Mutating a nanobody against an LPD16 domain-containing protein

The starting design is a nanobody (VHH) modelled against a helix and the adjoining strand and loop of an LPD16 domain-containing protein from uncultured Oscillibacter sp.

Target sequence: AEQAAWKIGWNAYLAVECGAGHWDYHLYDEKFNETKSGELEVVGCSINEVRDMVLFENKLERRSMTPTDHGMLMEKAAMREQEAQAEKRESVLGQLSALKSGQKDKPSPAPEKKHREESR

Starting nanobody: EVQLVESGGGLVQPGGSLRLSCAASGRTDDVLYVGWYRQAPGKGRELVAGIVTFNGNTGYADSVKGRFTISRDNAKNTLYLQMNSLRPEDTAVYYCAFRSADRPSSNPALSEYWGQGTLVTVSS

Here is the predicted structure of the unmutated complex.
């Protein structure tokens, strides 16, 4: 399926994918947190036109853009999302003493891909 | 705040032509995509043709390319669909929409304006 990604200025990324009857897009900040996503129901548009509509709606159309690897962007975004979820789980567990009595399955914290794994 | 009124539908024989109009009133300067949709009985709504407002580019569903032409008269704030070489499968209620190009989940009602629809029946 058709897909592409771009770095937008210094502080954003855009990923676009062709779906069934629509286009999906995702915007990310410079640390790969997703800031917005959506679908575009448009007909007869190229992927570059879809990119330009997303940029226009989000007031990014006047910034530089540089093609980047869609797969690598999505991988970095997925890694960032996993880190954010782990941070939330640890915050909750640290607040409840009752959790100390539960059996501790080592939660699936370690990512399988090459990662920034540091125990806290 | 935007009101849309479609007109121009009717009964036509296969091979015939119709011109649909969509008159808009109110503020439309936030709209990024204007288009025509259709819905045949028992089917989902289908986007048929559209115009990207910031550059004027048009696009068409494959089923209507070469037969339908979308245009816009900005002075009259009116969207048109010229439908030629009509076929029975074009039978549907046609709706115009002034909308954003995406559907932001936080405020979808402000991103879409729809008309009441105008019926096109293509039958021998």
């Amino acid at each position: 399926a058709e897909q592409a990604a771009w770095k937008i200025g210094w502080n954003a990324y855009l990923a676009v994918e062709c779906g069934a009857g629509h286009w999906d897009y995702h915007l990310y900040d410079e640390k790969f947190n997703e800031t917005k996503s959506g679908e575009l129901e448009v007909v007869g548009c190229s992927i570059n036109e879809v990119r330009d509509m997303v940029l226009f709606e989000n007031k990014l159309e006047r910034r530089s853009m540089t093609p980047t690897d869609h797969g690598m962007l999505m991988e970095k975004a997925a890694m960032r999302e996993q880190e954010a979820q782990a941070e939330k789980r640890e915050s909750v567990l640290g607040q409840l003493s009752a959790l100390k009595s539960g059996q501790k399955d080592k939660p699936s914290p370690a990512p399988e891909k090459k990662h920034r794994e540091e125990s806290r | 705040e935007v009101q849309l009124v479609e007109s121009g539908g009717g009964l036509v024989q296969p091979g015939g032509s119709l011109r649909l109009s969509c008159a808009a009133s109110g503020r439309t300067d936030d709209v990024l995509y204007v288009g025509w949709y259709r819905q045949a009985p028992g089917k989902g709504r289908e986007l048929v043709a559209g115009i990207v407002t910031f550059n004027g580019n048009t696009g068409y569903a494959d089923s209507v390319k070469g037969r339908f032409t979308i245009s816009r008269d900005n002075a009259k704030n009116t969207l048109y669909l010229q439908m030629n070489s009509l076929r029975p499968e074009d039978t549907a209620v046609y709706y115009c929409a002034f909308r954003s190009a995406d559907r932001p989940s936080s405020n979808p009602a402000l991103s879409e304006y729809w008309g009441q629809g105008t019926l096109v029946t293509v039958s021998s």

Numbering runs sequentially along each chain and follows no antibody scheme. In the nanobody's CDR1, Leu32 rests on target Phe56 and Glu57, while Tyr33 lies against target Val42 and hydrogen-bonds to the backbone of target Val43. Framework Leu47 covers the same two valines. In CDR2, Val52 meets target Met53, Phe54 sits on target Asp52, Met53 and Phe56, and Asn57 hydrogen-bonds to target Glu49. In CDR3, Asp102 and Arg103 form salt bridges with target Lys36 and Glu41, respectively.

All structures and outcomes here come from computation, with nothing measured by experiment. Each variant is made from the best nanobody so far, called the reference, and compared with it.

1. Suppose Gly59Met were present. Would the nanobody be a poorer binder in the model? Prediction: Yes, a poorer one. Gly59 in CDR2 only grazes target Val43 and Gly44, and with methionine there the nanobody cannot be placed reliably. A long side chain may lack room beside this loop.

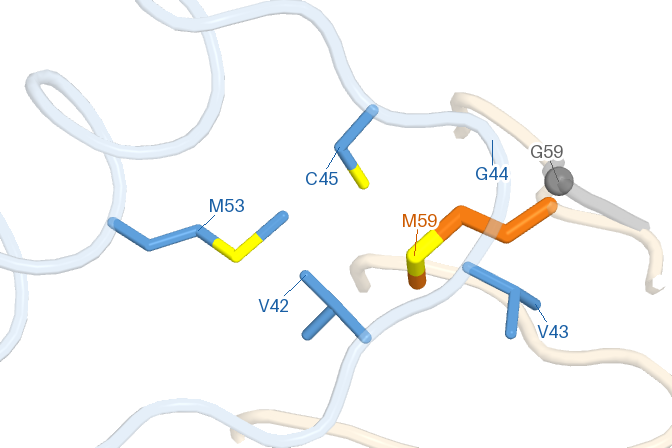
Gly59Met is overlaid on the reference pose near target Val42, Val43 and Gly44, with the old side chain gray, the new one orange and target residues blue. Each close-up shows one of several predicted models, with close polar atoms joined by dashes; the discussion ignores those that don't recur across predictions.

2. Is predicted binding better after Leu32Tyr, or not? Prediction: Better, and by a wide margin. The tyrosine keeps leucine's contacts with target Phe56 and Glu57, reaches target Met53 too, and hydrogen-bonds to that same glutamate. A ring tipped with a hydroxyl plausibly suits this partly oily, partly acidic helix face. The pose also shifts: binder Tyr37 gains a hydrogen bond to the backbone of target Glu41, and binder Arg99 settles against target Leu40, although binder Arg103 comes near the like charge of target Lys36. This variant becomes the reference.

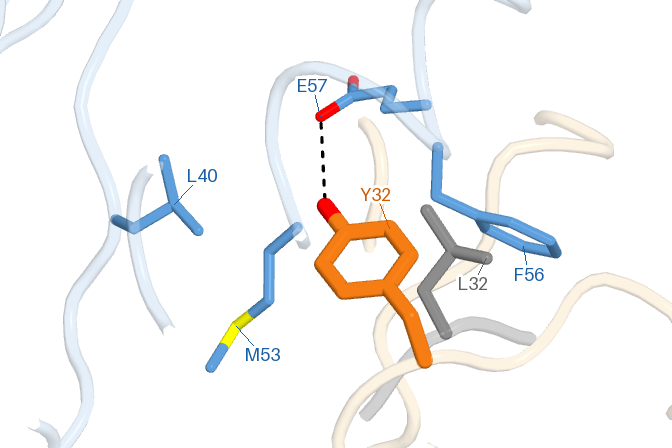
Leu32Tyr is shown with target Leu40, Met53, Phe56 and Glu57.

3. Are Phe54Arg and Arg103Asn tolerated without loss of predicted affinity? Prediction: No, a great deal is lost. In the reference, binder Phe54 covers target Asp52, Met53 and Phe56, and binder Arg103 now forms a salt bridge with target Glu57. The variant yields no dependable pose. Losing the ring or the charge pair could each be responsible.

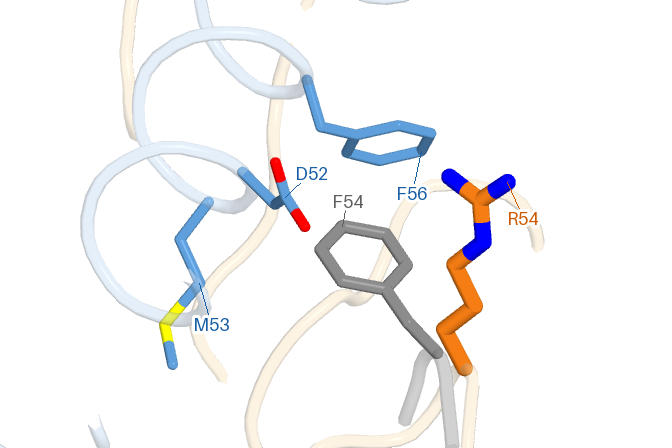
Phe54Arg is overlaid on the reference pose beside target Asp52, Met53 and Phe56.

4. Suppose Tyr32Phe and Ala101Trp were present. Would a poorer binder be expected? Prediction: Yes, a far poorer one. Binder Tyr32 and CDR3's Ala101 both lie against target Phe56 and Glu57, and the variant finds no convincing placement. Phenylalanine lacks the hydroxyl for bonding to the glutamate, and tryptophan may crowd the helix, but the two effects cannot be separated.

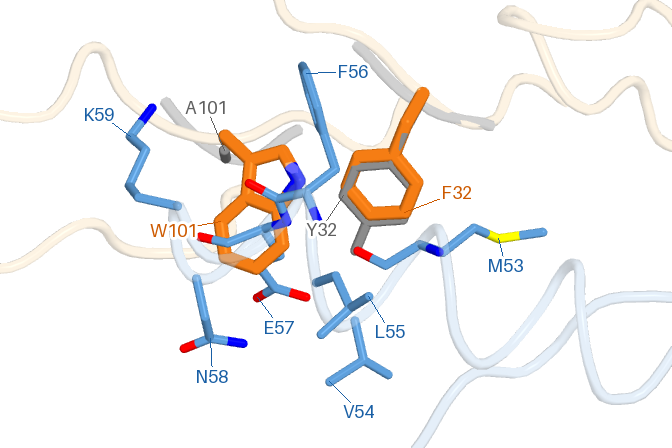
Tyr32Phe and Ala101Trp are overlaid on the reference pose along target Met53 to Lys59.

5. Is modelled binding better after Asp30Asn and Ala101Leu, or not? Prediction: It is much worse. Asp30 in CDR1 leans on target Phe56, which binder Ala101 also contacts. No reliable complex emerges after the change. Leucine may be too large for the alanine's place, though removing the aspartate's charge could matter as well.

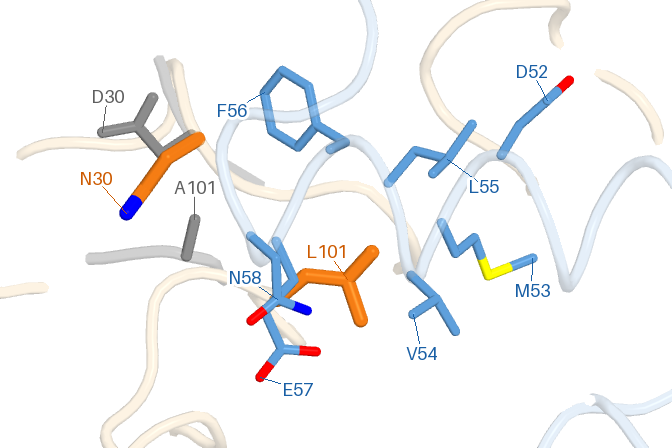
Ala101Leu and Asp30Asn are overlaid on the reference pose along target Asp52 to Asn58.

6. Can the nanobody take Asp29Asn and Gly59Glu without losing computed affinity? Prediction: No, affinity falls sharply. Binder Asp29 only brushes target Phe56, as binder Gly59 does target Val43 and Gly44, yet the variant has no trustworthy pose. Together with the earlier methionine, this suggests little room at position 59, although Asp29Asn may contribute.

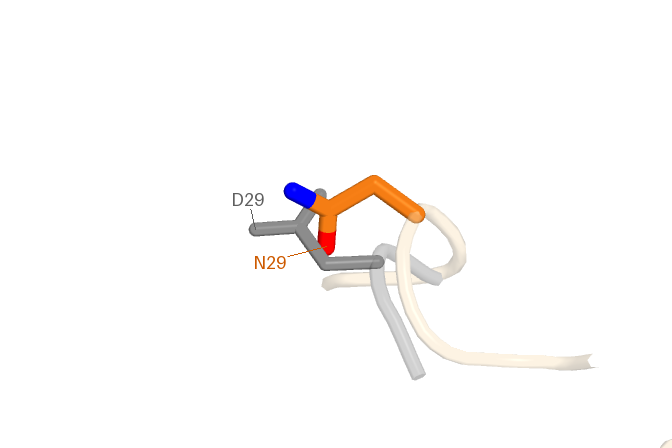
Asp29Asn is overlaid on the reference pose, with no target residue near enough to draw.

7. Suppose Asn57Ser and Leu110Ala were present. Would predicted binding suffer? Prediction: No, it improves. Serine keeps the hydrogen bond that asparagine makes to target Glu49, while position 110 in CDR3 has no lasting target contact in either form. Elsewhere, binder Val52 eases off target Met53, and binder Arg103 no longer lies against target Glu57. These contacts do not explain the gain, and neither mutation can be credited alone. Both pass into the new reference.

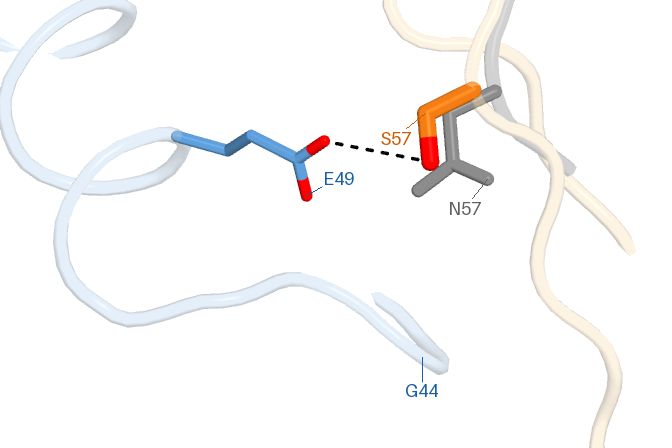
Asn57Ser is shown with target Gly44 and Glu49.

8. Is binding expected to be better after Asp30Val, or not? Prediction: No, it is worse. Binder Asp30 rests against target Phe56, whereas valine hardly reaches it. A more hydrophobic residue might seem a natural partner for an aromatic ring, but the branched valine appears to fit this spot less well.

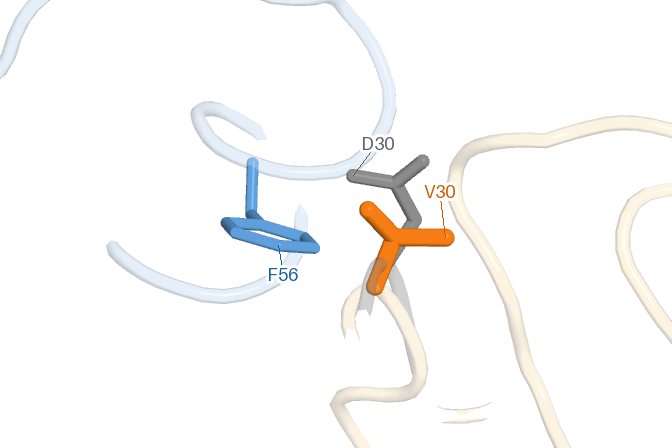
Asp30Val is shown with target Phe56.

9. Are Val52Phe and Ser111Thr tolerated with modelled affinity intact? Prediction: No, the loss is large. Binder Val52 lightly touches target Cys45, Glu49 and Met53, and CDR3's Ser111 skims target Glu57. The variant's placement is uncertain. A phenyl ring may overfill the space at position 52, but the threonine cannot be excluded as a cause.

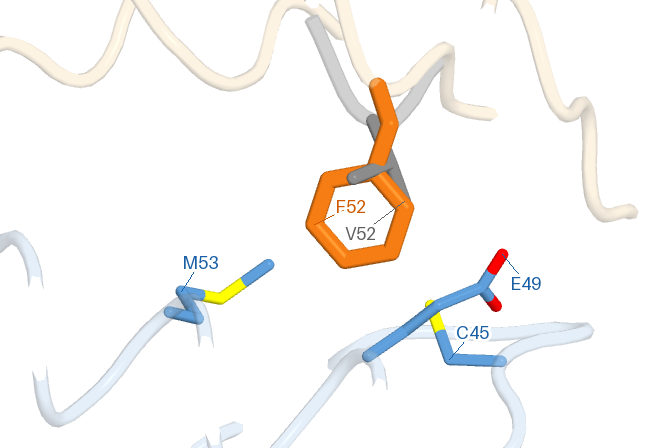
Val52Phe is shown with target Cys45, Glu49 and Met53.

10. Suppose Gly50Ser were present. Would the model give a poorer binder? Prediction: Yes, a much poorer one. Gly50 in CDR2 makes only glancing contact with target Val43, and serine leaves no credible pose. So slight a contact does not account for the loss. Glycine may be needed for tight packing or backbone shape within the nanobody.

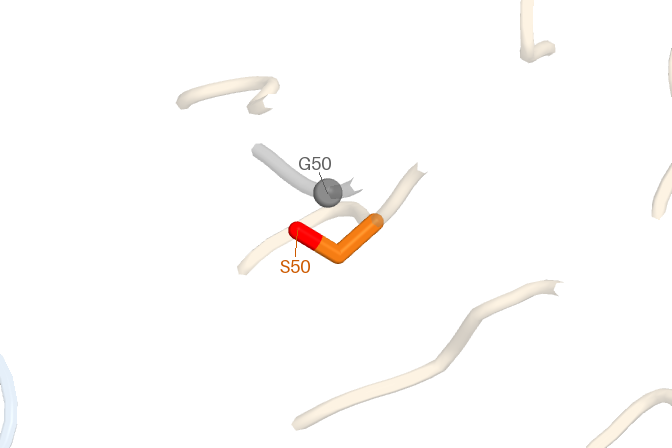
Gly50Ser is shown with no target residue close enough to draw.

11. Is computed binding better after Tyr32Ser and Phe54Leu, or not? Prediction: It is far worse. Binder Tyr32 spans target Met53, Phe56 and Glu57, and binder Phe54 lies on target Asp52 and Met53. Without the two rings, the model cannot settle on a complex. The smaller side chains probably cover too little of the helix, though each one's share is unknown.

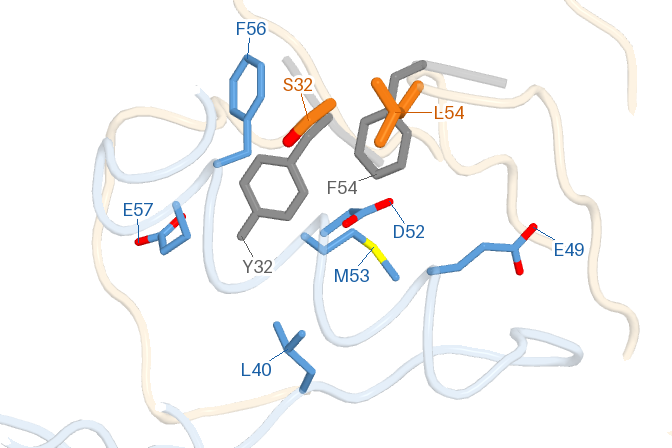
Tyr32Ser and Phe54Leu are overlaid on the reference pose near target Asp52, Met53, Phe56 and Glu57.

12. Are Ala101Ile and Ser111His accepted at no cost in predicted affinity? Prediction: No, the cost is heavy. Isoleucine still contacts target Phe56 and Glu57, as alanine does, while histidine loses serine's faint touch on target Glu57. These small differences leave the drop unexplained. Every variant that enlarges binder Ala101 fares badly, which hints at a size limit, but each carries a second mutation.

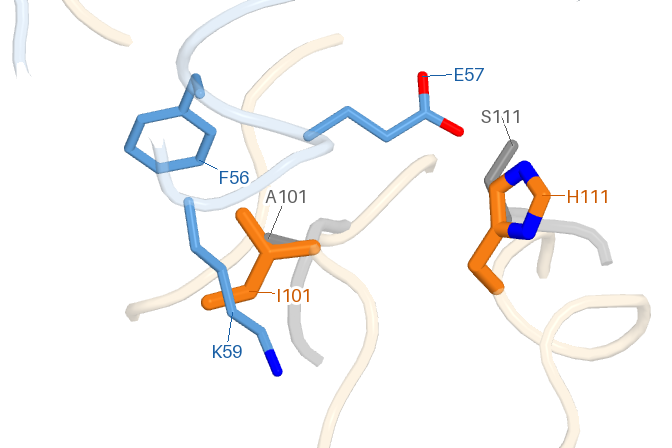
Ala101Ile and Ser111His are shown with target Phe56, Glu57 and Lys59.

13. Suppose Arg99Tyr and Glu112Tyr were present. Would the nanobody be expected to bind more poorly? Prediction: No, it binds better. In CDR3, Tyr99 keeps arginine's contact with target Leu40 and adds a hydrogen bond to the backbone of target Glu41. Binder position 112 has no persistent target contact before or after. A tyrosine can suit both a nonpolar side chain and exposed backbone, which may explain the gain, but neither mutation is tested alone. Both enter the reference.

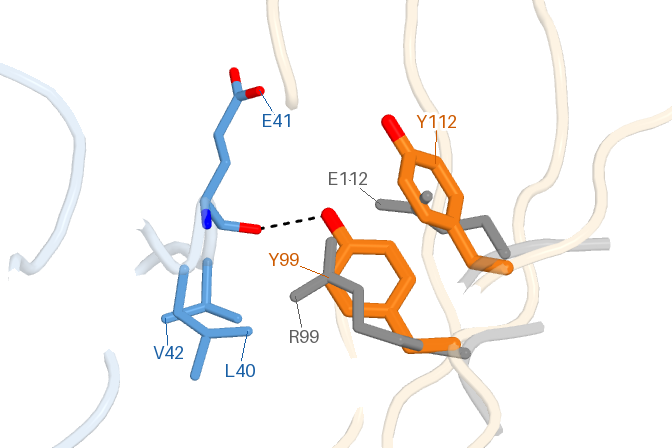
Arg99Tyr and Glu112Tyr are shown with target Leu40, Glu41 and Val42.

14. Are Phe54Arg and Arg103Lys tolerated without loss of computed affinity? Prediction: No, affinity drops steeply. Binder Phe54 sits on target Asp52, Met53 and Phe56, while binder Arg103 by now makes no consistent target contact. The variant cannot be positioned with confidence. Since lysine preserves the charge at 103, suspicion falls on the lost ring, though Phe54Arg is again not isolated.

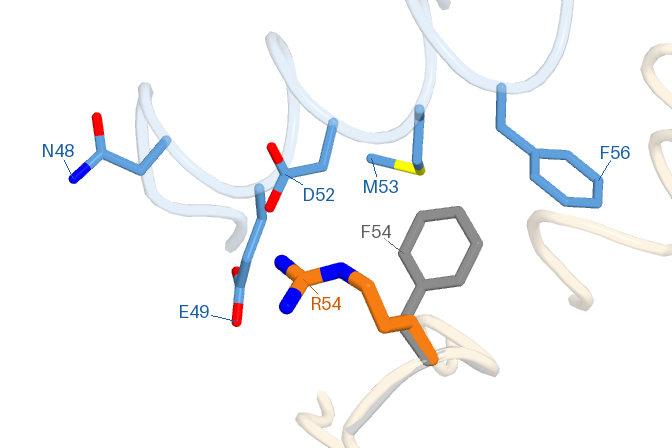
Phe54Arg is overlaid on the reference pose near target Glu49, Asp52, Met53 and Phe56.

15. Suppose Gly59Met and Ser111Thr were present. Would modelled binding be poorer? Prediction: Yes, far poorer. Binder Gly59 just reaches target Val43 and Gly44, binder Ser111 just reaches target Glu57, and the variant has no reliable pose. Gly59Met is unfavorable by itself in the starting design, so crowding at the loop is again plausible, and the threonine may add to the harm.

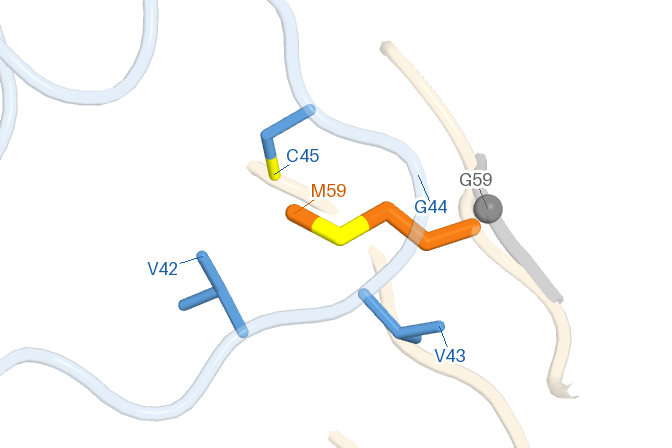
Gly59Met is overlaid on the reference pose beside target Val42 to Cys45.

The best design overall is variant 13, which carries Leu32Tyr, Asn57Ser, Arg99Tyr, Leu110Ala and Glu112Tyr. It is predicted to bind far better than the start, with moderate confidence in the modelled interface.

Final nanobody: EVQLVESGGGLVQPGGSLRLSCAASGRTDDVYYVGWYRQAPGKGRELVAGIVTFNGSTGYADSVKGRFTISRDNAKNTLYLQMNSLRPEDTAVYYCAFYSADRPSSNPAASYYWGQGTLVTVSS

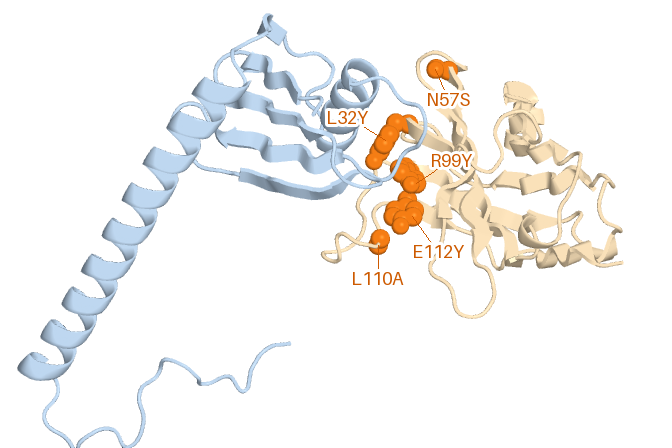
The whole final complex shows the target in pale blue and the binder in pale orange, with side chains that differ from the start as orange spheres.

On the target's helix, the predictions favor aromatic side chains: binder Tyr32 over target Met53, Phe56 and Glu57, with a hydrogen bond to the glutamate, and binder Phe54 over target Asp52, Met53 and Phe56. Beside them they favor a small residue at binder position 101, and polar partners for target Glu49, supplied by binder Asn55 and Ser57. Along target Leu40 to Val43, they favor nonpolar contact from binder Tyr33, Tyr37, Leu47 and Tyr99, with Tyr33 and Tyr99 also hydrogen-bonding to the target's backbone.

The predictions argue for keeping binder Gly50 and Gly59 and against valine in place of binder Asp30. On the less certain evidence of paired mutations, they also discourage removing the binder's rings at 32 and 54 or adding bulk at 52, 101 and 111.